Antibody variants against a bacterial PE-PGRS family protein

The target, a PE-PGRS family protein or possibly one domain of it: MITVNVKPGSKKGPLVQTHDDGTLTIYVPERAVDGKANEAVTKLLAAHLGVPKSRLELVSGATARVKRFRVTP

The starting antibody Fv: VH: QVQLVQSGAEVKKPGASVKVSCKAFGYNFKQQSYHWVRQAPGQGLEWVGWILGFDGVTNYAQKFQGRVTMTRDTSISTAYMELSRLRSDDTAVYYCARNSARGAAFLIWGQGTMVTVSS VL: DIQMTQSPSSVSASVGDRVTIACRASESIDDFLNWYQQRPGKAPQLLIYAASSLQSGVPSRFSGSGSGTDFTLTINSLQPEDFATYYCQQAYSDPYTFGGGTKLEIK

Predicted structure:
Amino acid sequence: MITVNVKPGSKKGPLVQTHDDGTLTIYVPERAVDGKANEAVTKLLAAHLGVPKSRLELVSGATARVKRFRVTP
Amino acid sequence: QVQLVQSGAEVKKPGASVKVSCKAFGYNFKQQSYHWVRQAPGQGLEWVGWILGFDGVTNYAQKFQGRVTMTRDTSISTAYMELSRLRSDDTAVYYCARNSARGAAFLIWGQGTMVTVSS
Amino acid sequence: DIQMTQSPSSVSASVGDRVTIACRASESIDDFLNWYQQRPGKAPQLLIYAASSLQSGVPSRFSGSGSGTDFTLTINSLQPEDFATYYCQQAYSDPYTFGGGTKLEIK
Repeated sequence: MITVNVKPGSKKGPLVQTHDDGTLTIYVPERAVDGKANEAVTKLLAAHLGVPKSRLELVSGATARVKRFRVTP
Repeated sequence: QVQLVQSGAEVKKPGASVKVSCKAFGYNFKQQSYHWVRQAPGQGLEWVGWILGFDGVTNYAQKFQGRVTMTRDTSISTAYMELSRLRSDDTAVYYCARNSARGAAFLIWGQGTMVTVSS
Repeated sequence: DIQMTQSPSSVSASVGDRVTIACRASESIDDFLNWYQQRPGKAPQLLIYAASSLQSGVPSRFSGSGSGTDFTLTINSLQPEDFATYYCQQAYSDPYTFGGGTKLEIK
């Protein structure tokens, strides 16, 4: 499981920030944690990990700032 | 400095196996995928597969499926690629590469490991 | 699998020339296209990521363009150190495939 803390409506975005505990903060310019924001977050996470976007599954947090992803084979 | 250092050159006979190591320095090993790319003498680049440092999930190019195994040891920040049932056309330089945080590009490359398979 | 067709396979040019290299994907890869330079006996080096973004430390005479299926690498005012082989590579889906390469030689 990969835990992502989303910062929507951010002029820092698009940006991926890593933390020592293995969690990520992802800044996006999209103003809501919804479908458009989820798409932007997924794209940034895929690029950060170096895996295709199609290998990422949003497991929880579809409407929340804290999201959890799994990388599928 | 940020770098990937690979194990030394190998000479093998057909039918043998080879295991190449790729040790990462100067960054968080777990947060990235590690890709293996090979290049036969005088030829282009061929992607072999990736392994995710975080949980060890792998994906291999179909032509290597069943012959390649990628692993990692997070305690020593090292990725491995093992190729079995070697043939002469597996003769190549094998590179490991780490993705960039931008565009899933291969920013950091190992120096390459020459694997020669000859009778 | 997404096939990458790179052209030309080789080009002969002089210092100061403008060189253009093309790369075509067999299906849309959005902007997930990277360009690498490889000198003989060396590992490839990243030049361009995300189709058009210049990697830090790469001279501004290099530029990339395109999206979808058709992509271009351009080198303005060719320098002696630019004589190398160039590869495009898609990062849209695994297997991450490369173009066949373009060898840039001095005329």

The site centers on target residues Ala47, His48 and Leu49, at the end of a helix, and the following loop of Gly50, Val51 and Pro52. Around them lie Met1, Ile2, Thr18, Val71, Pro73 and the charged Lys43 and Arg55. Antibody residues carry H: for the heavy chain or L: for the light, while target residues have no prefix. Numbering runs sequentially along each chain.

All structures and outcomes here are computed by a structural model and remain unverified by measurement. Each design is compared with the reference, the best so far, beginning with the starting antibody.

H:Val57, in CDR-H2, rests against Pro73. With threonine in place of H:Val57, does the antibody hold the target any differently?

Prediction: Not really, and valine stays. Threonine is similar in shape and meets Pro73 too, which may explain the tolerance.

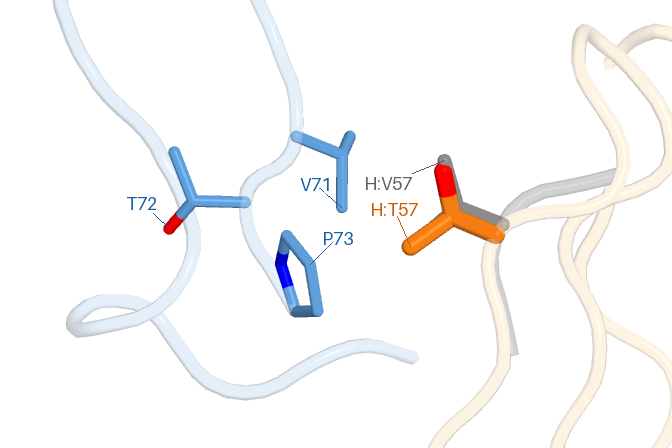
Threonine in place of H:Val57 near Val71, Thr72 and Pro73, with the old side chain gray, the new one orange and target residues blue. Dashes in these pictures mark polar contacts in a single prediction; the discussion ignores those that don't recur across predictions.

H:Ser33, in CDR-H1, lies against Gly50 and hydrogen bonds to the backbone of Leu49 and Gly50. If alanine in place of H:Ser33 is the only difference, does binding remain the same?

Prediction: No, it is expected to increase, and this design becomes the reference. Alanine keeps the backbone-to-backbone bond with Leu49 and the packing against Gly50. H:Gln32 gains a bond to the His48 backbone as H:Asn99 loses one. The serine hydroxyl's bonds may not repay the cost of shedding water.

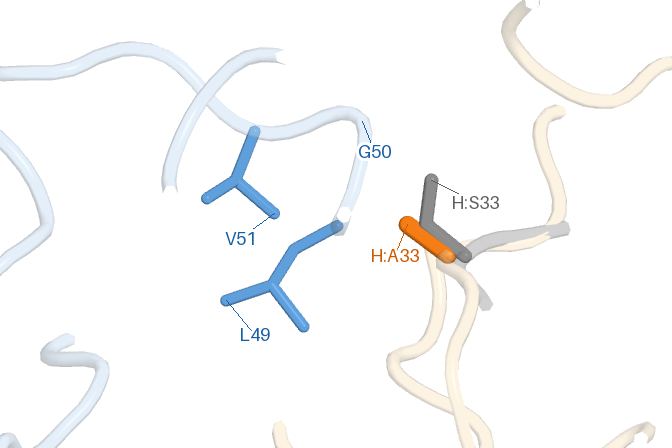
Alanine in place of H:Ser33, with Leu49, Gly50 and Val51.

L:Tyr96, in CDR-L3, sits against Pro52. True or false: arginine in place of L:Tyr96 favors binding?

Prediction: False; modelled binding weakens, so tyrosine stays. Arginine bonds to the Gly50 backbone, but both this position and H:Trp50 lose their packing against Pro52. An aromatic face probably suits the proline ring better than a flexible, charged chain does.

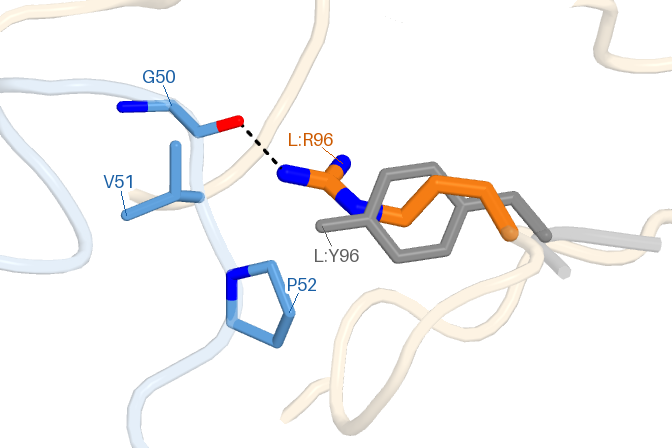
Arginine in place of L:Tyr96, with Gly50, Val51 and Pro52.

H:Phe54, in CDR-H2, covers Met1 and Ile2. Does lysine in place of H:Phe54 alter the antibody's hold?

Prediction: Not appreciably, and the reference stands. Lysine trades that packing for a hydrogen bond to the Met1 backbone, suggesting that the target's N-terminal end accepts either kind of contact.

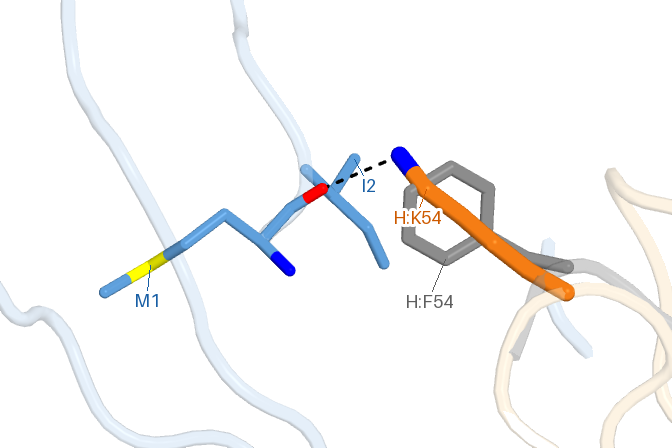
Lysine in place of H:Phe54, with Met1 and Ile2.

H:Asn99, in CDR-H3, bonds to the Ala47 backbone and touches Gly50. Is binding the same with leucine in place of H:Asn99?

Prediction: No, it is expected to decrease, and asparagine stays. Leucine still touches Gly50, but its side chain cannot hydrogen bond, probably leaving a backbone group at the helix end without a partner.

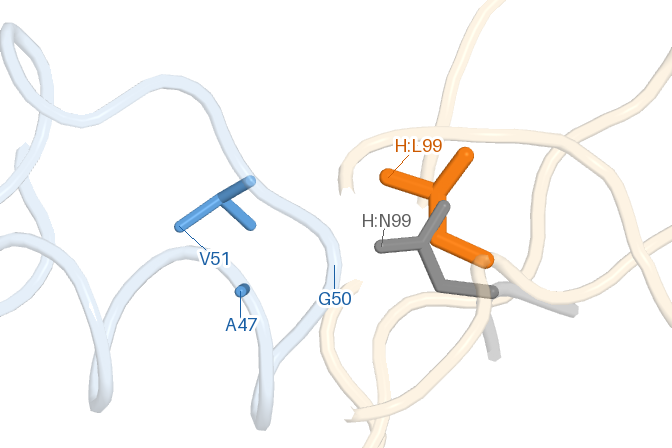
Leucine in place of H:Asn99, with Ala47, Gly50 and Val51.

In the reference, H:Ala104 in CDR-H3 and L:Phe32 in CDR-L1 make no steady target contact, while L:Tyr96 meets Pro52. True or false: leucine in place of H:Ala104, tyrosine in place of L:Phe32 and phenylalanine in place of L:Tyr96 together favor binding?

Prediction: True, and all three enter the reference. H:Leu104 reaches Gly50 and Val51, L:Tyr32 grazes Lys43 and Lys53, and L:Phe96 keeps the Pro52 contact. Added nonpolar packing is a plausible reason, but no single change can take the credit.

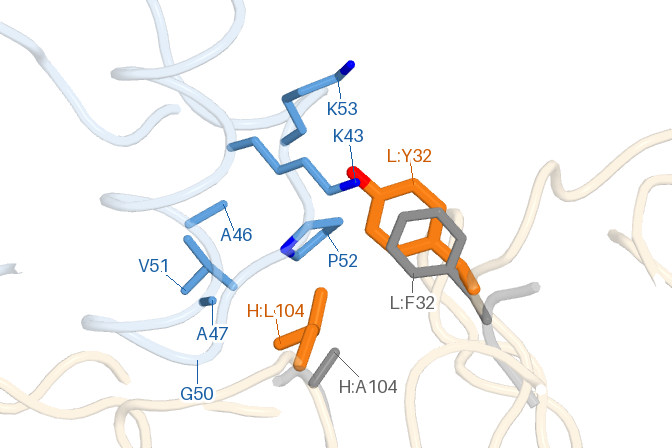
Leucine in place of H:Ala104 and tyrosine in place of L:Phe32, with target residues including Lys43, Gly50, Val51 and Lys53.

H:Gly103, in CDR-H3, only brushes Ala47. With serine in place of H:Gly103, does the antibody hold on differently?

Prediction: Yes, its modelled hold is far better, and serine is carried forward. Serine itself still only brushes Ala47, but H:Asn99 regains its bond to the His48 backbone, H:Ala101 meets His48 and H:Leu104 meets Ala47, while H:Ala33 loses its Gly50 packing. Being less flexible than glycine, serine may settle the loop in a shape that helps its neighbors.

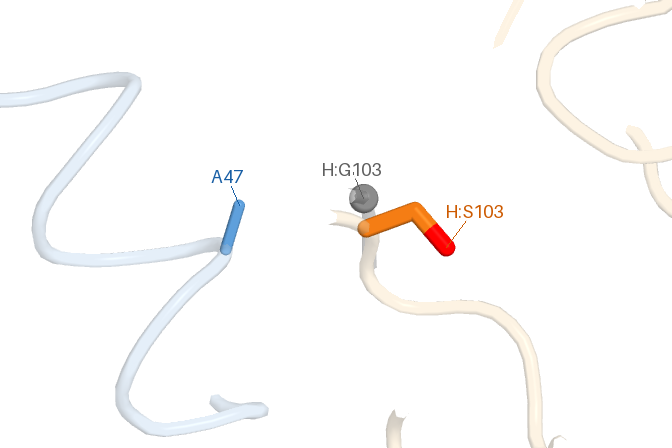
Serine in place of H:Gly103, with Ala47.

H:Leu52, in CDR-H2, nestles against Leu49 and Val71. If lysine in place of H:Leu52 is the only change, does binding stay the same?

Prediction: No, computed binding falls sharply, and leucine stays. The antibody shifts, leaving lysine against Gly50 and Val51 and near the like charge of Arg55. CDR-H1 loses contacts with Thr18, His48 and Leu49. The likely cause is a charge on a hydrophobic patch.

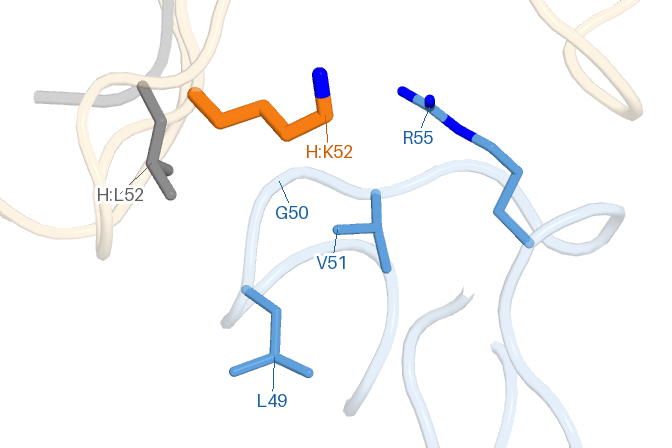
Lysine in place of H:Leu52, with the old antibody laid onto the new pose beside Leu49, Gly50, Val51 and Arg55.

H:Arg102, in CDR-H3, makes only glancing contact with Ala47. True or false: serine in place of H:Arg102 favors binding?

Prediction: False; binding is expected to be about the same, and arginine stays. Serine's contact is just as faint, so this side chain seems to contribute little.

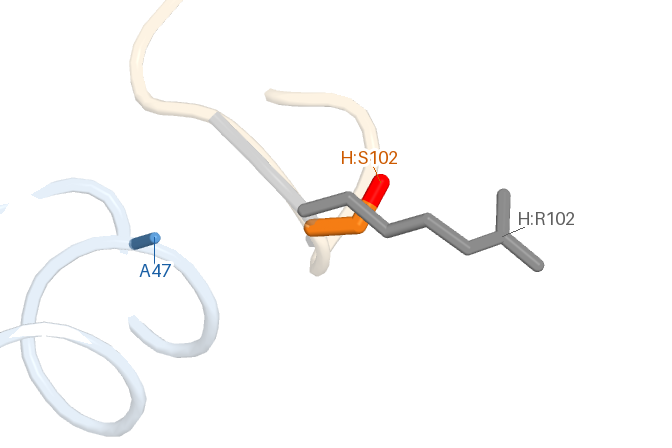
Serine in place of H:Arg102, with Ala47.

H:Gln32 and H:Ala33 bond to the backbone of His48 and Leu49 respectively, and H:Val57 touches Pro73. Does the hold differ with serine in place of H:Gln32, leucine in place of H:Ala33 and isoleucine in place of H:Val57?

Prediction: Yes, it is expected to be far weaker, and none is kept. The model cannot place this antibody reliably, so its contacts are unknown. Leucine might crowd the close backbone pairing at Leu49, but the three effects cannot be separated.

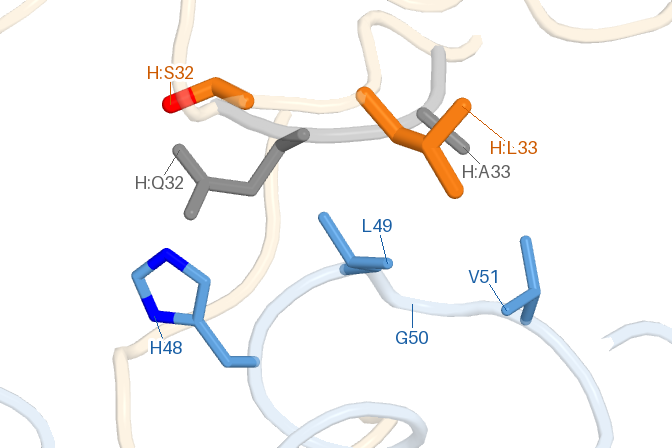
Leucine in place of H:Ala33 and serine in place of H:Gln32, with His48, Leu49, Gly50 and Val51.

H:Phe54 still lies over Met1 and Ile2. Does binding remain the same with methionine in place of H:Phe54?

Prediction: Yes, roughly, and phenylalanine stays. Methionine keeps only the Ile2 contact, while several contacts in CDR-H1 and CDR-H3 rearrange. As with lysine, the aromatic ring appears dispensable.

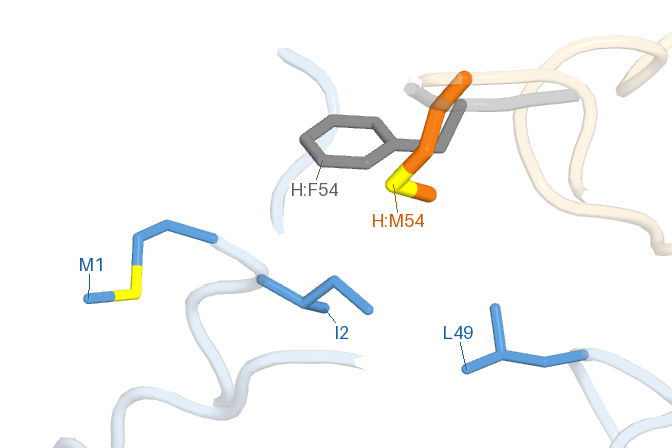
Methionine in place of H:Phe54, with Met1, Ile2 and Leu49.

H:Tyr34, in CDR-H1, has no lasting contact with the target. True or false: isoleucine in place of H:Tyr34 favors binding?

Prediction: True, and this design becomes the reference. Isoleucine makes no lasting contact either, and H:Ala101 loses its packing against His48, so the contacts do not explain the gain. An effect on the antibody's internal packing is possible.

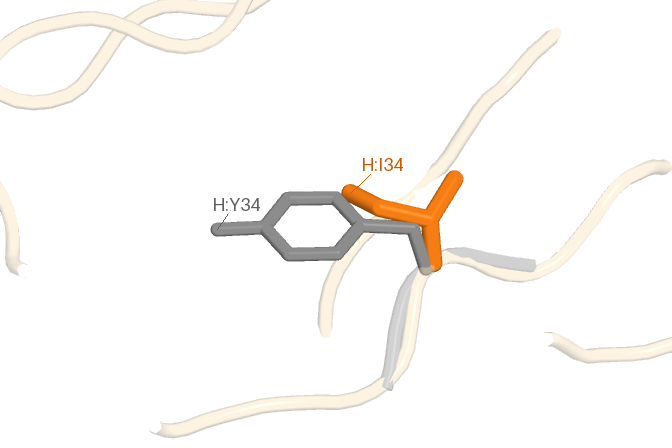
Isoleucine in place of H:Tyr34, with no target residue close enough to draw.

H:Leu52 remains against Leu49 and Val71. Does phenylalanine in place of H:Leu52 change the hold?

Prediction: Not really, and leucine stays. The ring keeps both partners and adds Ile2, while H:Val57 also reaches Val71 and Thr72. Taken with the lysine design, this suggests that nonpolar character matters more here than extra size.

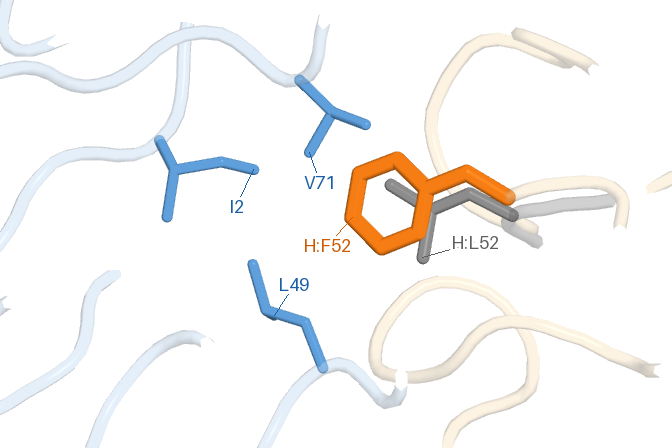
Phenylalanine in place of H:Leu52, with Ile2, Leu49 and Val71.

H:Asn99 now bonds to the backbone of both Ala47 and His48 and touches Gly50. Is binding unchanged with glycine in place of H:Asn99?

Prediction: No, it is expected to decrease, and the reference stands. Glycine makes no steady contact and H:Leu104 loses Ala47, although H:Ala101 gains a backbone bond with His48. Both glycine and leucine lack asparagine's amide, which points to its hydrogen bonds as the useful feature.

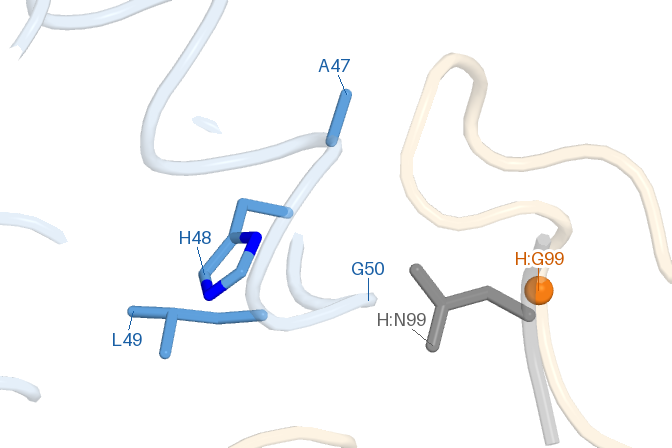
Glycine in place of H:Asn99, with Ala47, His48, Leu49 and Gly50.

H:Trp50, in CDR-H2, spans Val51, Pro52, Arg55 and Val71. True or false: proline in place of H:Trp50 favors binding?

Prediction: False; modelled binding is far weaker, and tryptophan stays. Proline has no steady target contact, and H:Leu52, H:Phe54 and H:Val57 lose Leu49, Met1 and Pro73 respectively. Losing the broad ring is probably costly, and proline may also distort the loop.

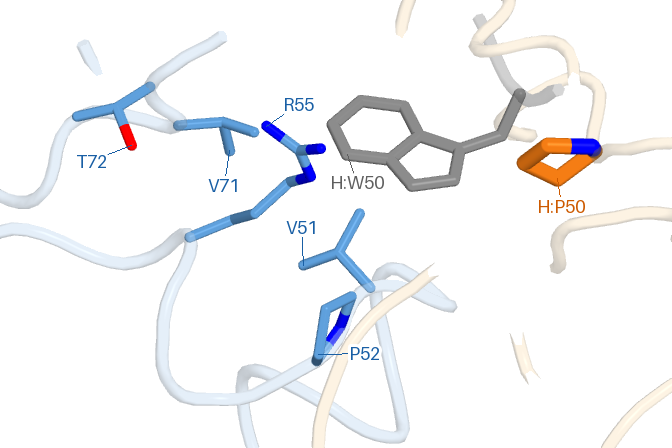
Proline in place of H:Trp50, with Val51, Pro52, Arg55, Val71 and Thr72.

H:Ala101, in CDR-H3, skims Ala47 and His48. With glycine in place of H:Ala101, does binding remain the same?

Prediction: Yes, about the same, and alanine stays. Glycine skims the same residues, so the methyl group seems to matter little.

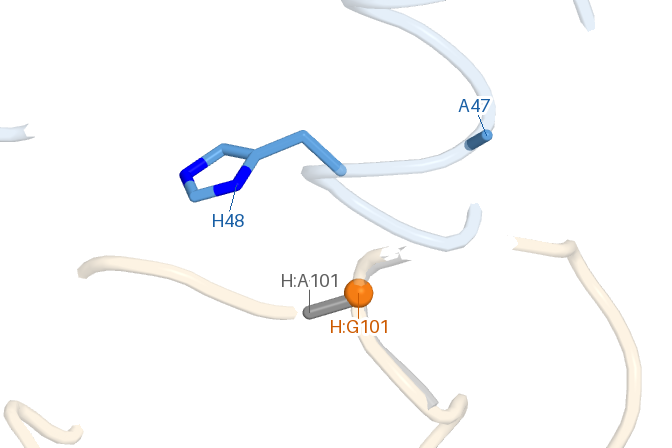
Glycine in place of H:Ala101, with Ala47 and His48.

The best design carries H:Ala33, H:Ile34, H:Ser103, H:Leu104, L:Tyr32 and L:Phe96. It is predicted to bind far better than the start, with a confidently modelled interface.

Its sequence: VH: QVQLVQSGAEVKKPGASVKVSCKAFGYNFKQQAIHWVRQAPGQGLEWVGWILGFDGVTNYAQKFQGRVTMTRDTSISTAYMELSRLRSDDTAVYYCARNSARSLAFLIWGQGTMVTVSS VL: DIQMTQSPSSVSASVGDRVTIACRASESIDDYLNWYQQRPGKAPQLLIYAASSLQSGVPSRFSGSGSGTDFTLTINSLQPEDFATYYCQQAYSDPFTFGGGTKLEIK

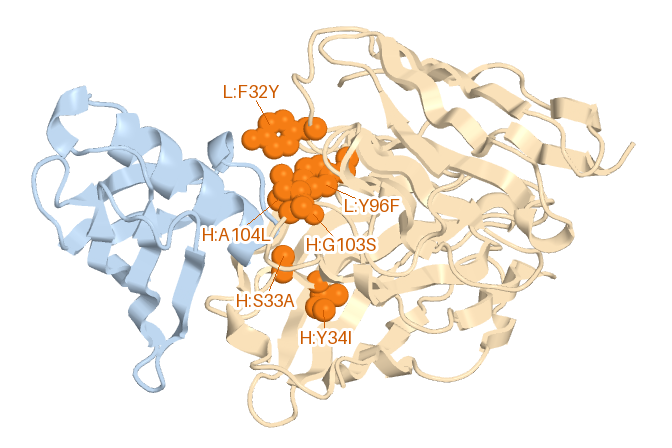
The whole final complex, with the target pale blue, the antibody pale orange and side chains that differ from the start as orange spheres.

What does this target want from a binder? The predictions favor hydrogen bonds to its backbone from Ala47 to Gly50, supplied by the amide of H:Asn99, by H:Gln32 and H:His35, and by the backbone of a small H:Ala33. Around these they favor nonpolar packing: the broad ring of H:Trp50, leucine or phenylalanine at H:52, and an aromatic ring at L:96 against Pro52. H:Leu104 adds packing and L:Asp94 pairs with Arg55, though neither is tested alone. Serine at H:103 and isoleucine at H:34 are favored despite little or no direct contact.

Positions H:54, H:57, H:101 and H:102 tolerate the single changes tried. The predictions argue against positive charge at H:52 or L:96, losing the amide at H:99, proline at H:50 and, less certainly, bulk at H:33.